The target is a nucleotidyltransferase from Veillonellaceae.

Target sequence: MKSFELFSQGLKDFSRLKKEDLSNVFVLHGIVHWFMDEFDLGQQVFRDCLEKENSEFAITLTPKELLLDAYERYLFVSESTWLAMLEDRYYPDCCEPVEEKVRRIIRFYVPAFQAMEKEIIK

Starting minibinder: MLSEEEKEELKRRYPAFTREVKAKDPEYRDYIRLAKDALRAALLGDVSQVERFEAVVEAFRAQ

All structures and outcomes here are computed rather than measured, with each effect drawn from a comparison of predicted interfaces.

Q: What does R40M, in the binder's second helix, do?

A: Predicted affinity stays about the same, so the starting design remains the parent, the best design so far. Methionine rests against target L75 as arginine does, but cannot keep the hydrogen bond to its backbone. Binder R29 also stops packing against target E72. Arginine's hydrogen bond seems to bring little net benefit.

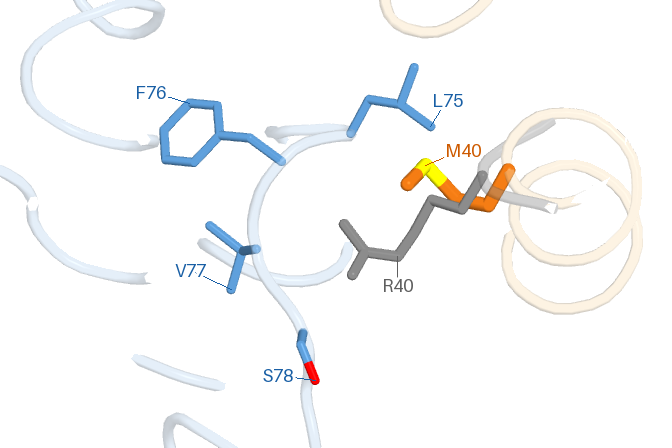
R40M beside target L75, F76, V77 and S78, with the old side chain gray, the new one orange and target residues blue. Here and below, any dashes link polar atoms that lie close in one sampled model; the text goes by what most predictions agree on, which may be fewer bonds.

Q: What happens with Y14S, in the binder's first helix?

A: Predicted affinity decreases, and the parent is kept. Tyrosine hydrogen-bonds to the backbone of target E72 and lies against target L75, whereas the serine variant cannot be placed reliably on the target. Serine is probably too small to cover the same surface.

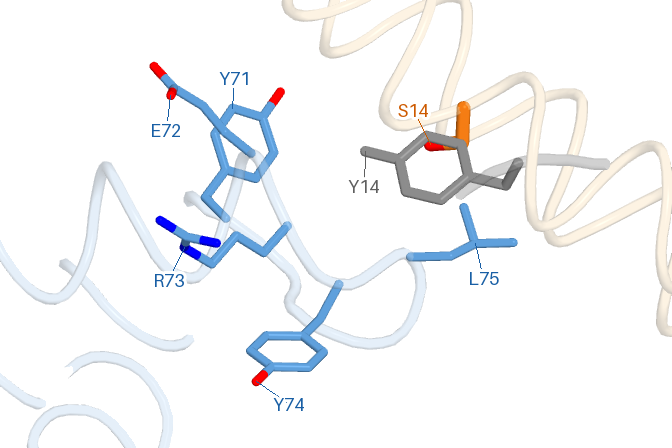
Y14S with target residues Y71 to L75.

Q: How does Y14Q compare with the parent?

A: It also decreases predicted affinity, so tyrosine stays. Glutamine is longer than serine and can form hydrogen bonds, yet the modelled complex is again uncertain. A flexible polar side chain seems a poor replacement for a ring lying against target L75.

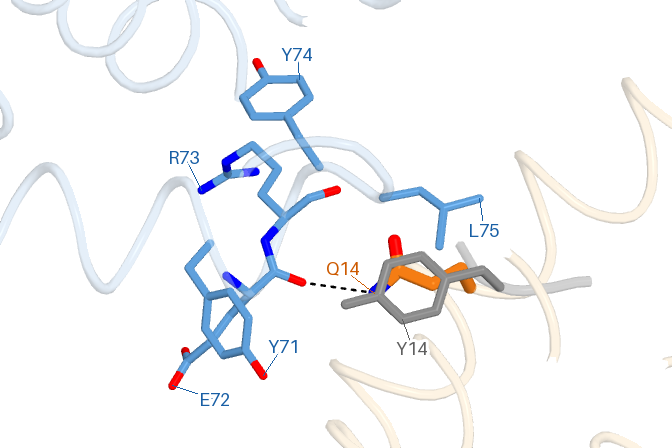
Y14Q near target E72, L75 and their neighbours.

Q: What comes of R40N in the binder?

A: Predicted affinity increases, and this variant becomes the parent. Like arginine, asparagine hydrogen-bonds to the backbone of target L75 and packs against that residue, so the contacts alone do not explain the gain. A short side chain may give up less freedom of motion in making the same bond.

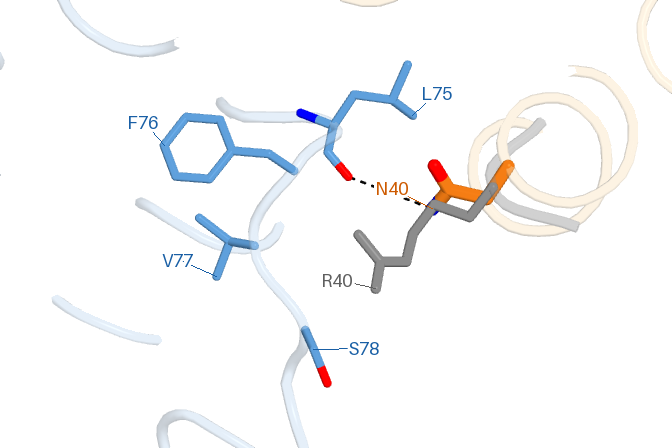
R40N alongside target residues L75 to S78.

Q: What is the effect of K22R, in the binder's first helix?

A: This step increases predicted affinity and is carried forward. Both side chains form salt bridges with target D69 and E72, close to the like charge of target R73, and lysine's packing against E72 is lost. Arginine's broad guanidinium group may span the acidic pair with better geometry than lysine's single amine.

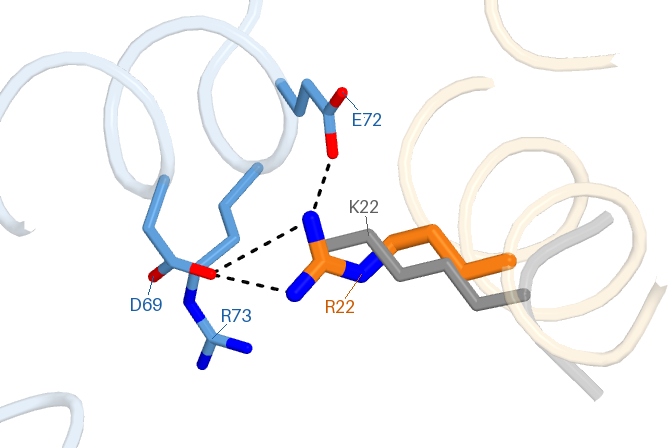
K22R with target D69, E72 and R73.

Q: How does the binder fare with K11F, in the same helix?

A: Its predicted affinity decreases, so lysine is retained. Phenylalanine trades a salt bridge with target E119 for packing against target L75, F76 and E119, and binder R22 gains contact with target R73. Meanwhile, binder K36 and N40 lose their hydrogen bonds to the backbone of target V77 and L75, respectively. The added packing apparently fails to repay the polar losses.

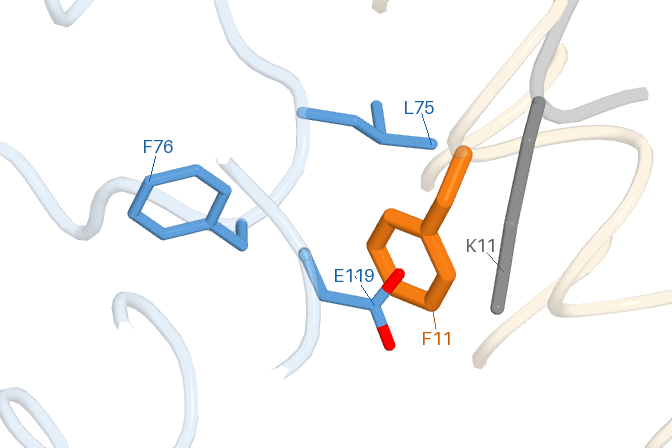
K11F beside target L75, F76 and E119.

Q: What does L44D, in the binder's second helix, change?

A: Predicted affinity is essentially unchanged, and the substitution is not kept. Neither leucine nor aspartate makes lasting contact with the target, which is probably why swapping a hydrophobic side chain for a charged one matters so little.

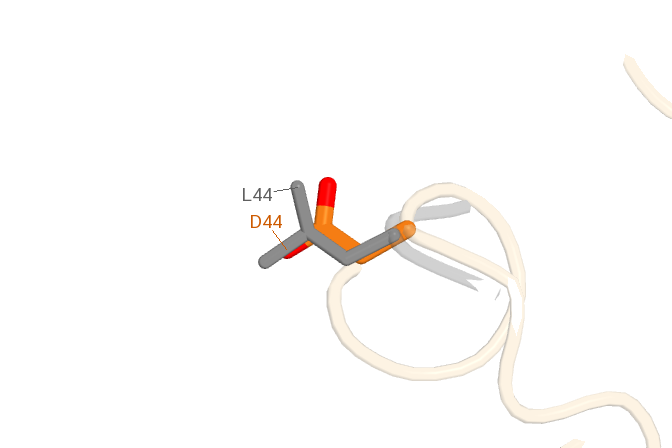
L44D, with no target residue near enough to be drawn.

Q: What if the binder takes K11R and Y14M together?

A: Predicted affinity decreases sharply, and the parent stands. In the parent, K11 pairs with target E119, while Y14 bonds to the backbone of target E72 and packs against target E72, Y74 and L75. The variant yields no dependable structure of the complex. Arginine preserves a charge whereas methionine removes a ring and a hydroxyl, but this step cannot separate their effects.

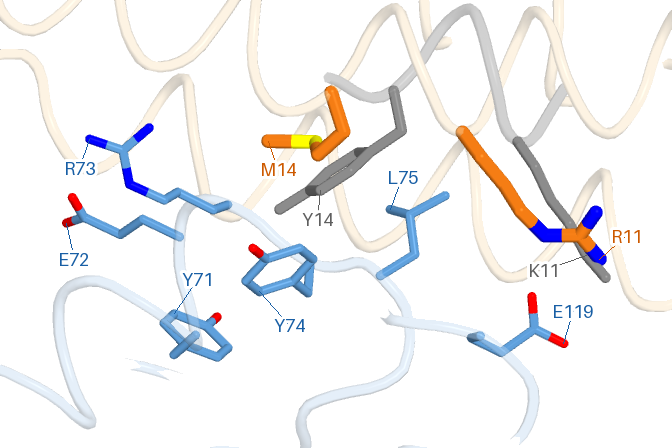
K11R and Y14M with target residues Y71 to L75 and E119.

Q: Where does Y14L leave the binder?

A: At about the same predicted affinity, so the parent keeps tyrosine. Leucine loses the hydrogen bond to target E72 but packs along target E72, R73, Y74 and L75. Binder K11 now touches target L75, and binder E8 gains a salt bridge with target K122 while nearing the like charge of target E119. In this parent, the new contacts may offset the missing bond.

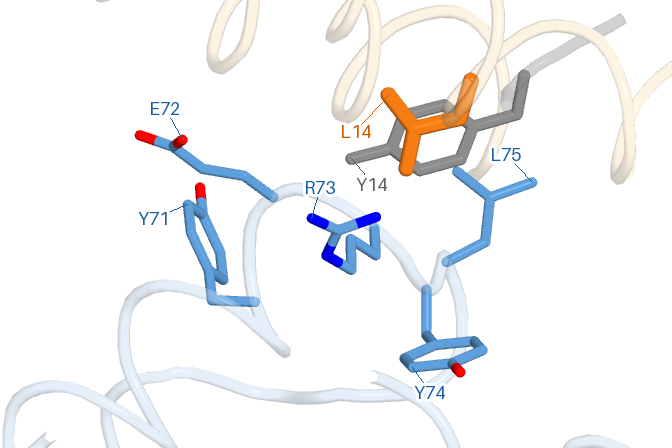
Y14L alongside target residues Y71 to L75.

Q: What follows from combining Y14M and K36L, one in each of these binder helices?

A: A large decrease in predicted affinity follows, and neither is kept. Binder K36 normally hydrogen-bonds to the backbone of target Y71, Y74 and V77 while lying against target Y71 and L75. Leucine cannot make those bonds, and methionine lacks the hydroxyl that tyrosine offers target E72. The variant's placement is unresolved, and neither substitution can be blamed alone.

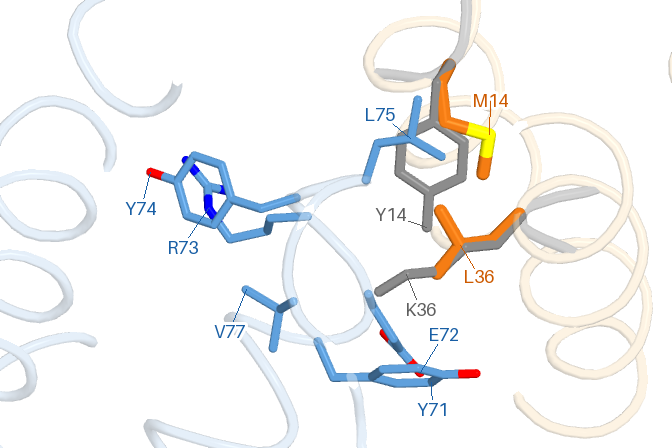
Y14M and K36L laid onto the parent's pose, with target residues Y71 to L75 and V77.

Q: What does lengthening a binder side chain with N40Q do?

A: It decreases predicted affinity, so asparagine stays. Glutamine keeps both the backbone hydrogen bond and the packing at target L75, while binder K11 comes near the like charge of target K122. The local contacts do not explain the loss, though the extra methylene may make the same bond costlier to hold in place.

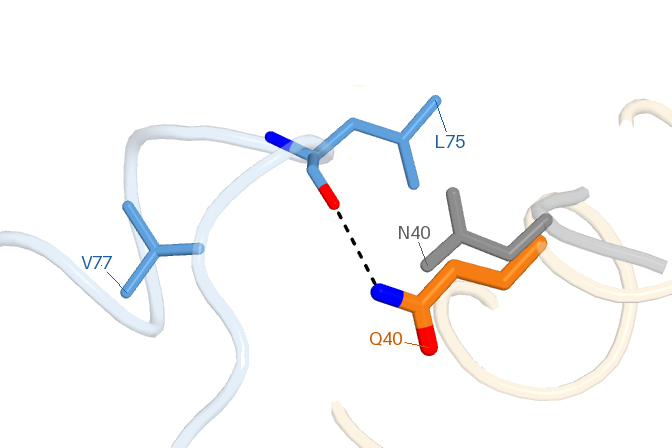
N40Q beside target L75 and V77.

Q: How does the binder respond to K36Y?

A: Predicted affinity decreases steeply, and the substitution is dropped. No trustworthy arrangement on the target emerges. Lysine's small charged tip suits the backbone carbonyls of target Y71, Y74 and V77, where a helix gives way to a loop. A bulky neutral ring probably cannot satisfy them together.

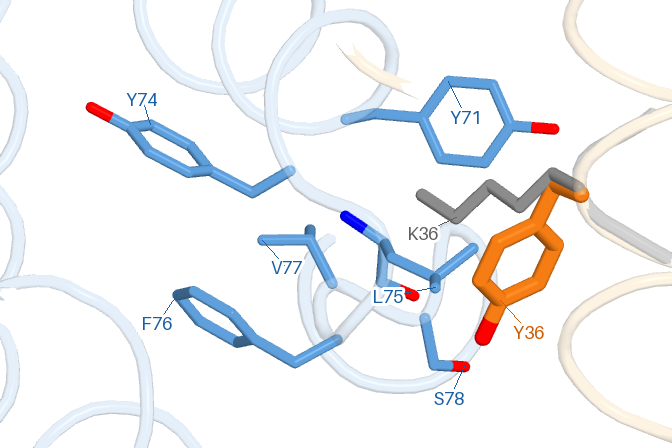
K36Y laid onto the parent's pose, with target Y71 and Y74 to S78.

Q: What about L39V, in the binder's second helix?

A: Predicted affinity increases, making this the new parent. Valine packs against target L75 as leucine does. Elsewhere, binder K11 loses its salt bridge with target E119 and binder Y14 its contact with target Y74, so the contacts offer no clear reason for the gain. The smaller side chain may let the helix settle more comfortably against the loop.

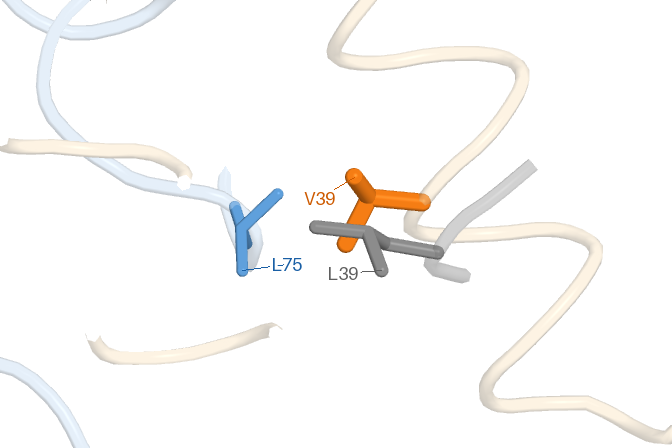
L39V next to target L75.

Q: What does L44D do in the parent that carries V39?

A: Predicted affinity holds steady, and the parent is unchanged. With either side chain, binder position 44 still has no persistent contact with the target.

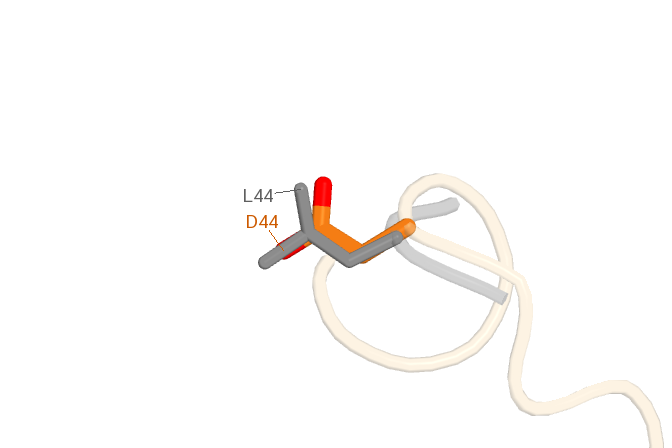
L44D on the binder, with no target residue within drawing range.

Q: What results from pairing T18N, in the binder's first helix, with L43M, in its second?

A: The pair greatly decreases predicted affinity and is set aside. In the parent, T18 only grazes target E72 and L43 only brushes target L75, yet the variant has no well-defined position on the target. Such light contacts do not explain the loss, and either substitution or both could be responsible.

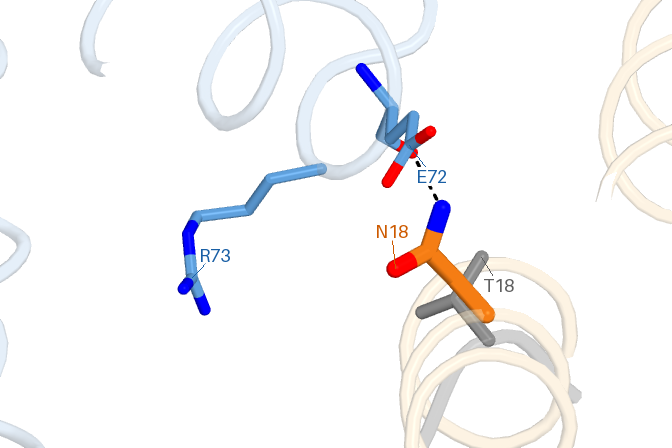
T18N near target E72 and R73.

Q: How does Y14L fare in the current parent?

A: This time predicted affinity decreases sharply, and tyrosine stays. Binder Y14 bonds to the backbone of target E72 and packs against target E72 and L75, while the leucine variant cannot be positioned with any certainty. The parent that tolerates leucine differs only in having L39 instead of V39. Binder positions 14 and 39 both touch target L75, so shrinking both may leave it too poorly covered.

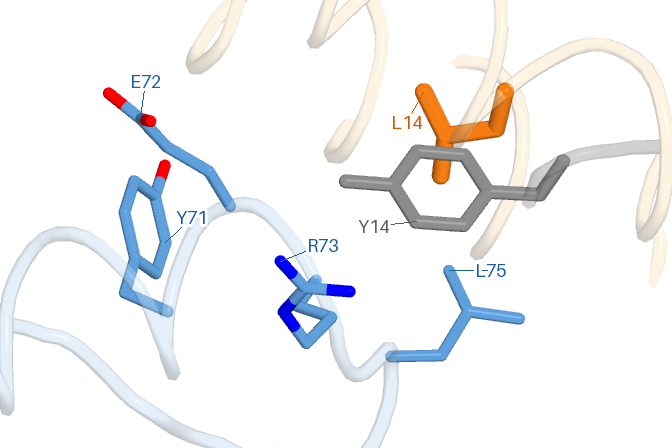
Y14L with target Y71, E72, R73 and L75.

Q: What does reversing a binder charge with K36E do?

A: It brings a large decrease in predicted affinity, so lysine remains. The variant finds no convincing fit. Glutamate cannot donate lysine's hydrogen bonds to the backbone of target Y71, Y74 and V77, and the carbonyl oxygens there would probably repel its negative charge.

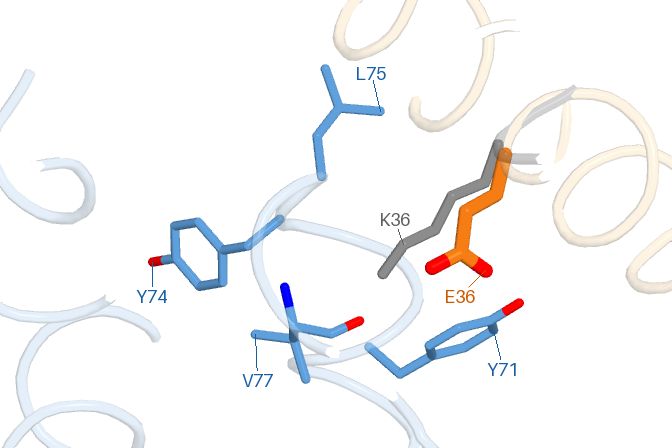
K36E laid onto the parent's pose, with target Y71, Y74, L75 and V77.

Q: What happens when T18V and L44D enter the binder together?

A: Predicted affinity increases, and both pass into the new parent. Valine, like threonine, only skims target E72, and binder D44 has no stable partner on the target. Because L44D alone makes no appreciable difference in the same parent, T18V is the likely source of the gain. The contacts do not show why, but replacing a hydroxyl with a methyl may suit a partly buried position.

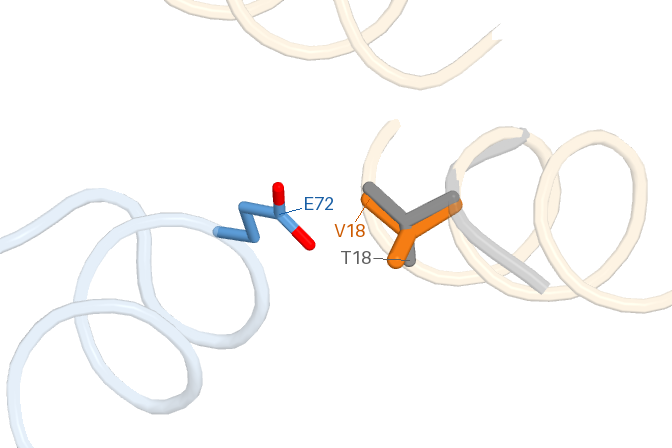
T18V beside target E72.

Q: How do Y14Q and R22K act together in the binder?

A: Predicted affinity decreases greatly, and the parent is retained. The modelled complex is too uncertain to show what becomes of binder Y14's contacts with target E72 and L75, or of binder R22's salt bridges with target D69 and E72. Glutamine at 14 and lysine at 22 are each the poorer option in earlier steps, so both plausibly contribute.

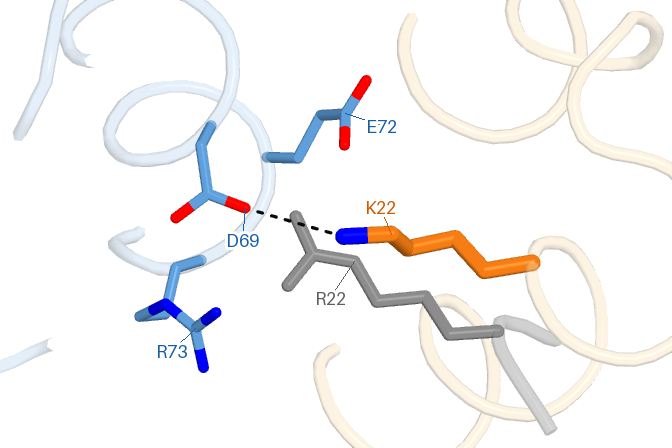
R22K with target D69, E72 and R73.

Q: Which design ranks highest overall?

A: The one carrying T18V, K22R, L39V, R40N and L44D. Its predicted affinity is far higher than that of the starting design, and its interface is modelled with confidence.

Final sequence: MLSEEEKEELKRRYPAFVREVRAKDPEYRDYIRLAKDAVNAALDGDVSQVERFEAVVEAFRAQ

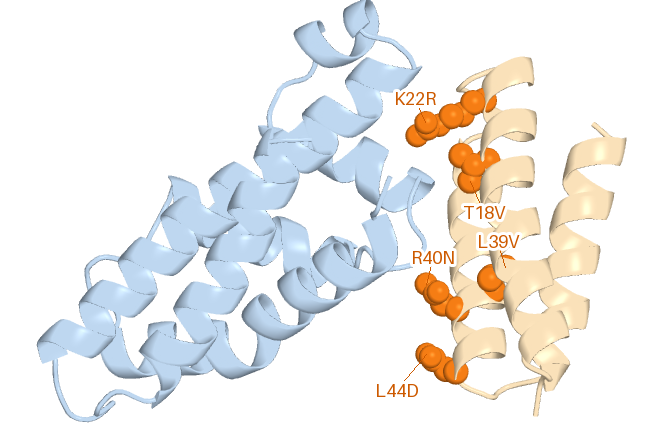
The whole final complex, with the target pale blue, the binder pale orange and side chains that differ from the start as orange spheres.

Q: What does this target want from a binder?

A: The predictions favor a binder that surrounds target L75, hydrogen-bonds to the nearby backbone and meets the neighbouring acids with positive charge. Lysine at binder position 36 serves the backbone of target Y71, Y74 and V77, and tyrosine at 14 combines packing with a bond to the backbone of target E72. Beside target L75, compact side chains are preferred: valine over leucine at binder position 39, and asparagine over arginine or glutamine at 40.

Arginine is favored over lysine at binder position 22, facing target D69 and E72, and valine appears to suit position 18. In the final model, binder R29 forms a salt bridge with target E72 and binder I32 packs against that residue, while binder R33 engages target Y71 and pairs with target E79. No step varies those positions, so their importance is inferred from structure alone.

The predictions argue against an aromatic or acidic residue at binder position 36, serine or glutamine at 14, phenylalanine at 11, and N18 combined with M43. Position 44 accepts leucine or aspartate. Leucine at 14 is tolerated alongside binder L39 but not V39, so a substitution that looks harmless in one parent needs checking again in the next.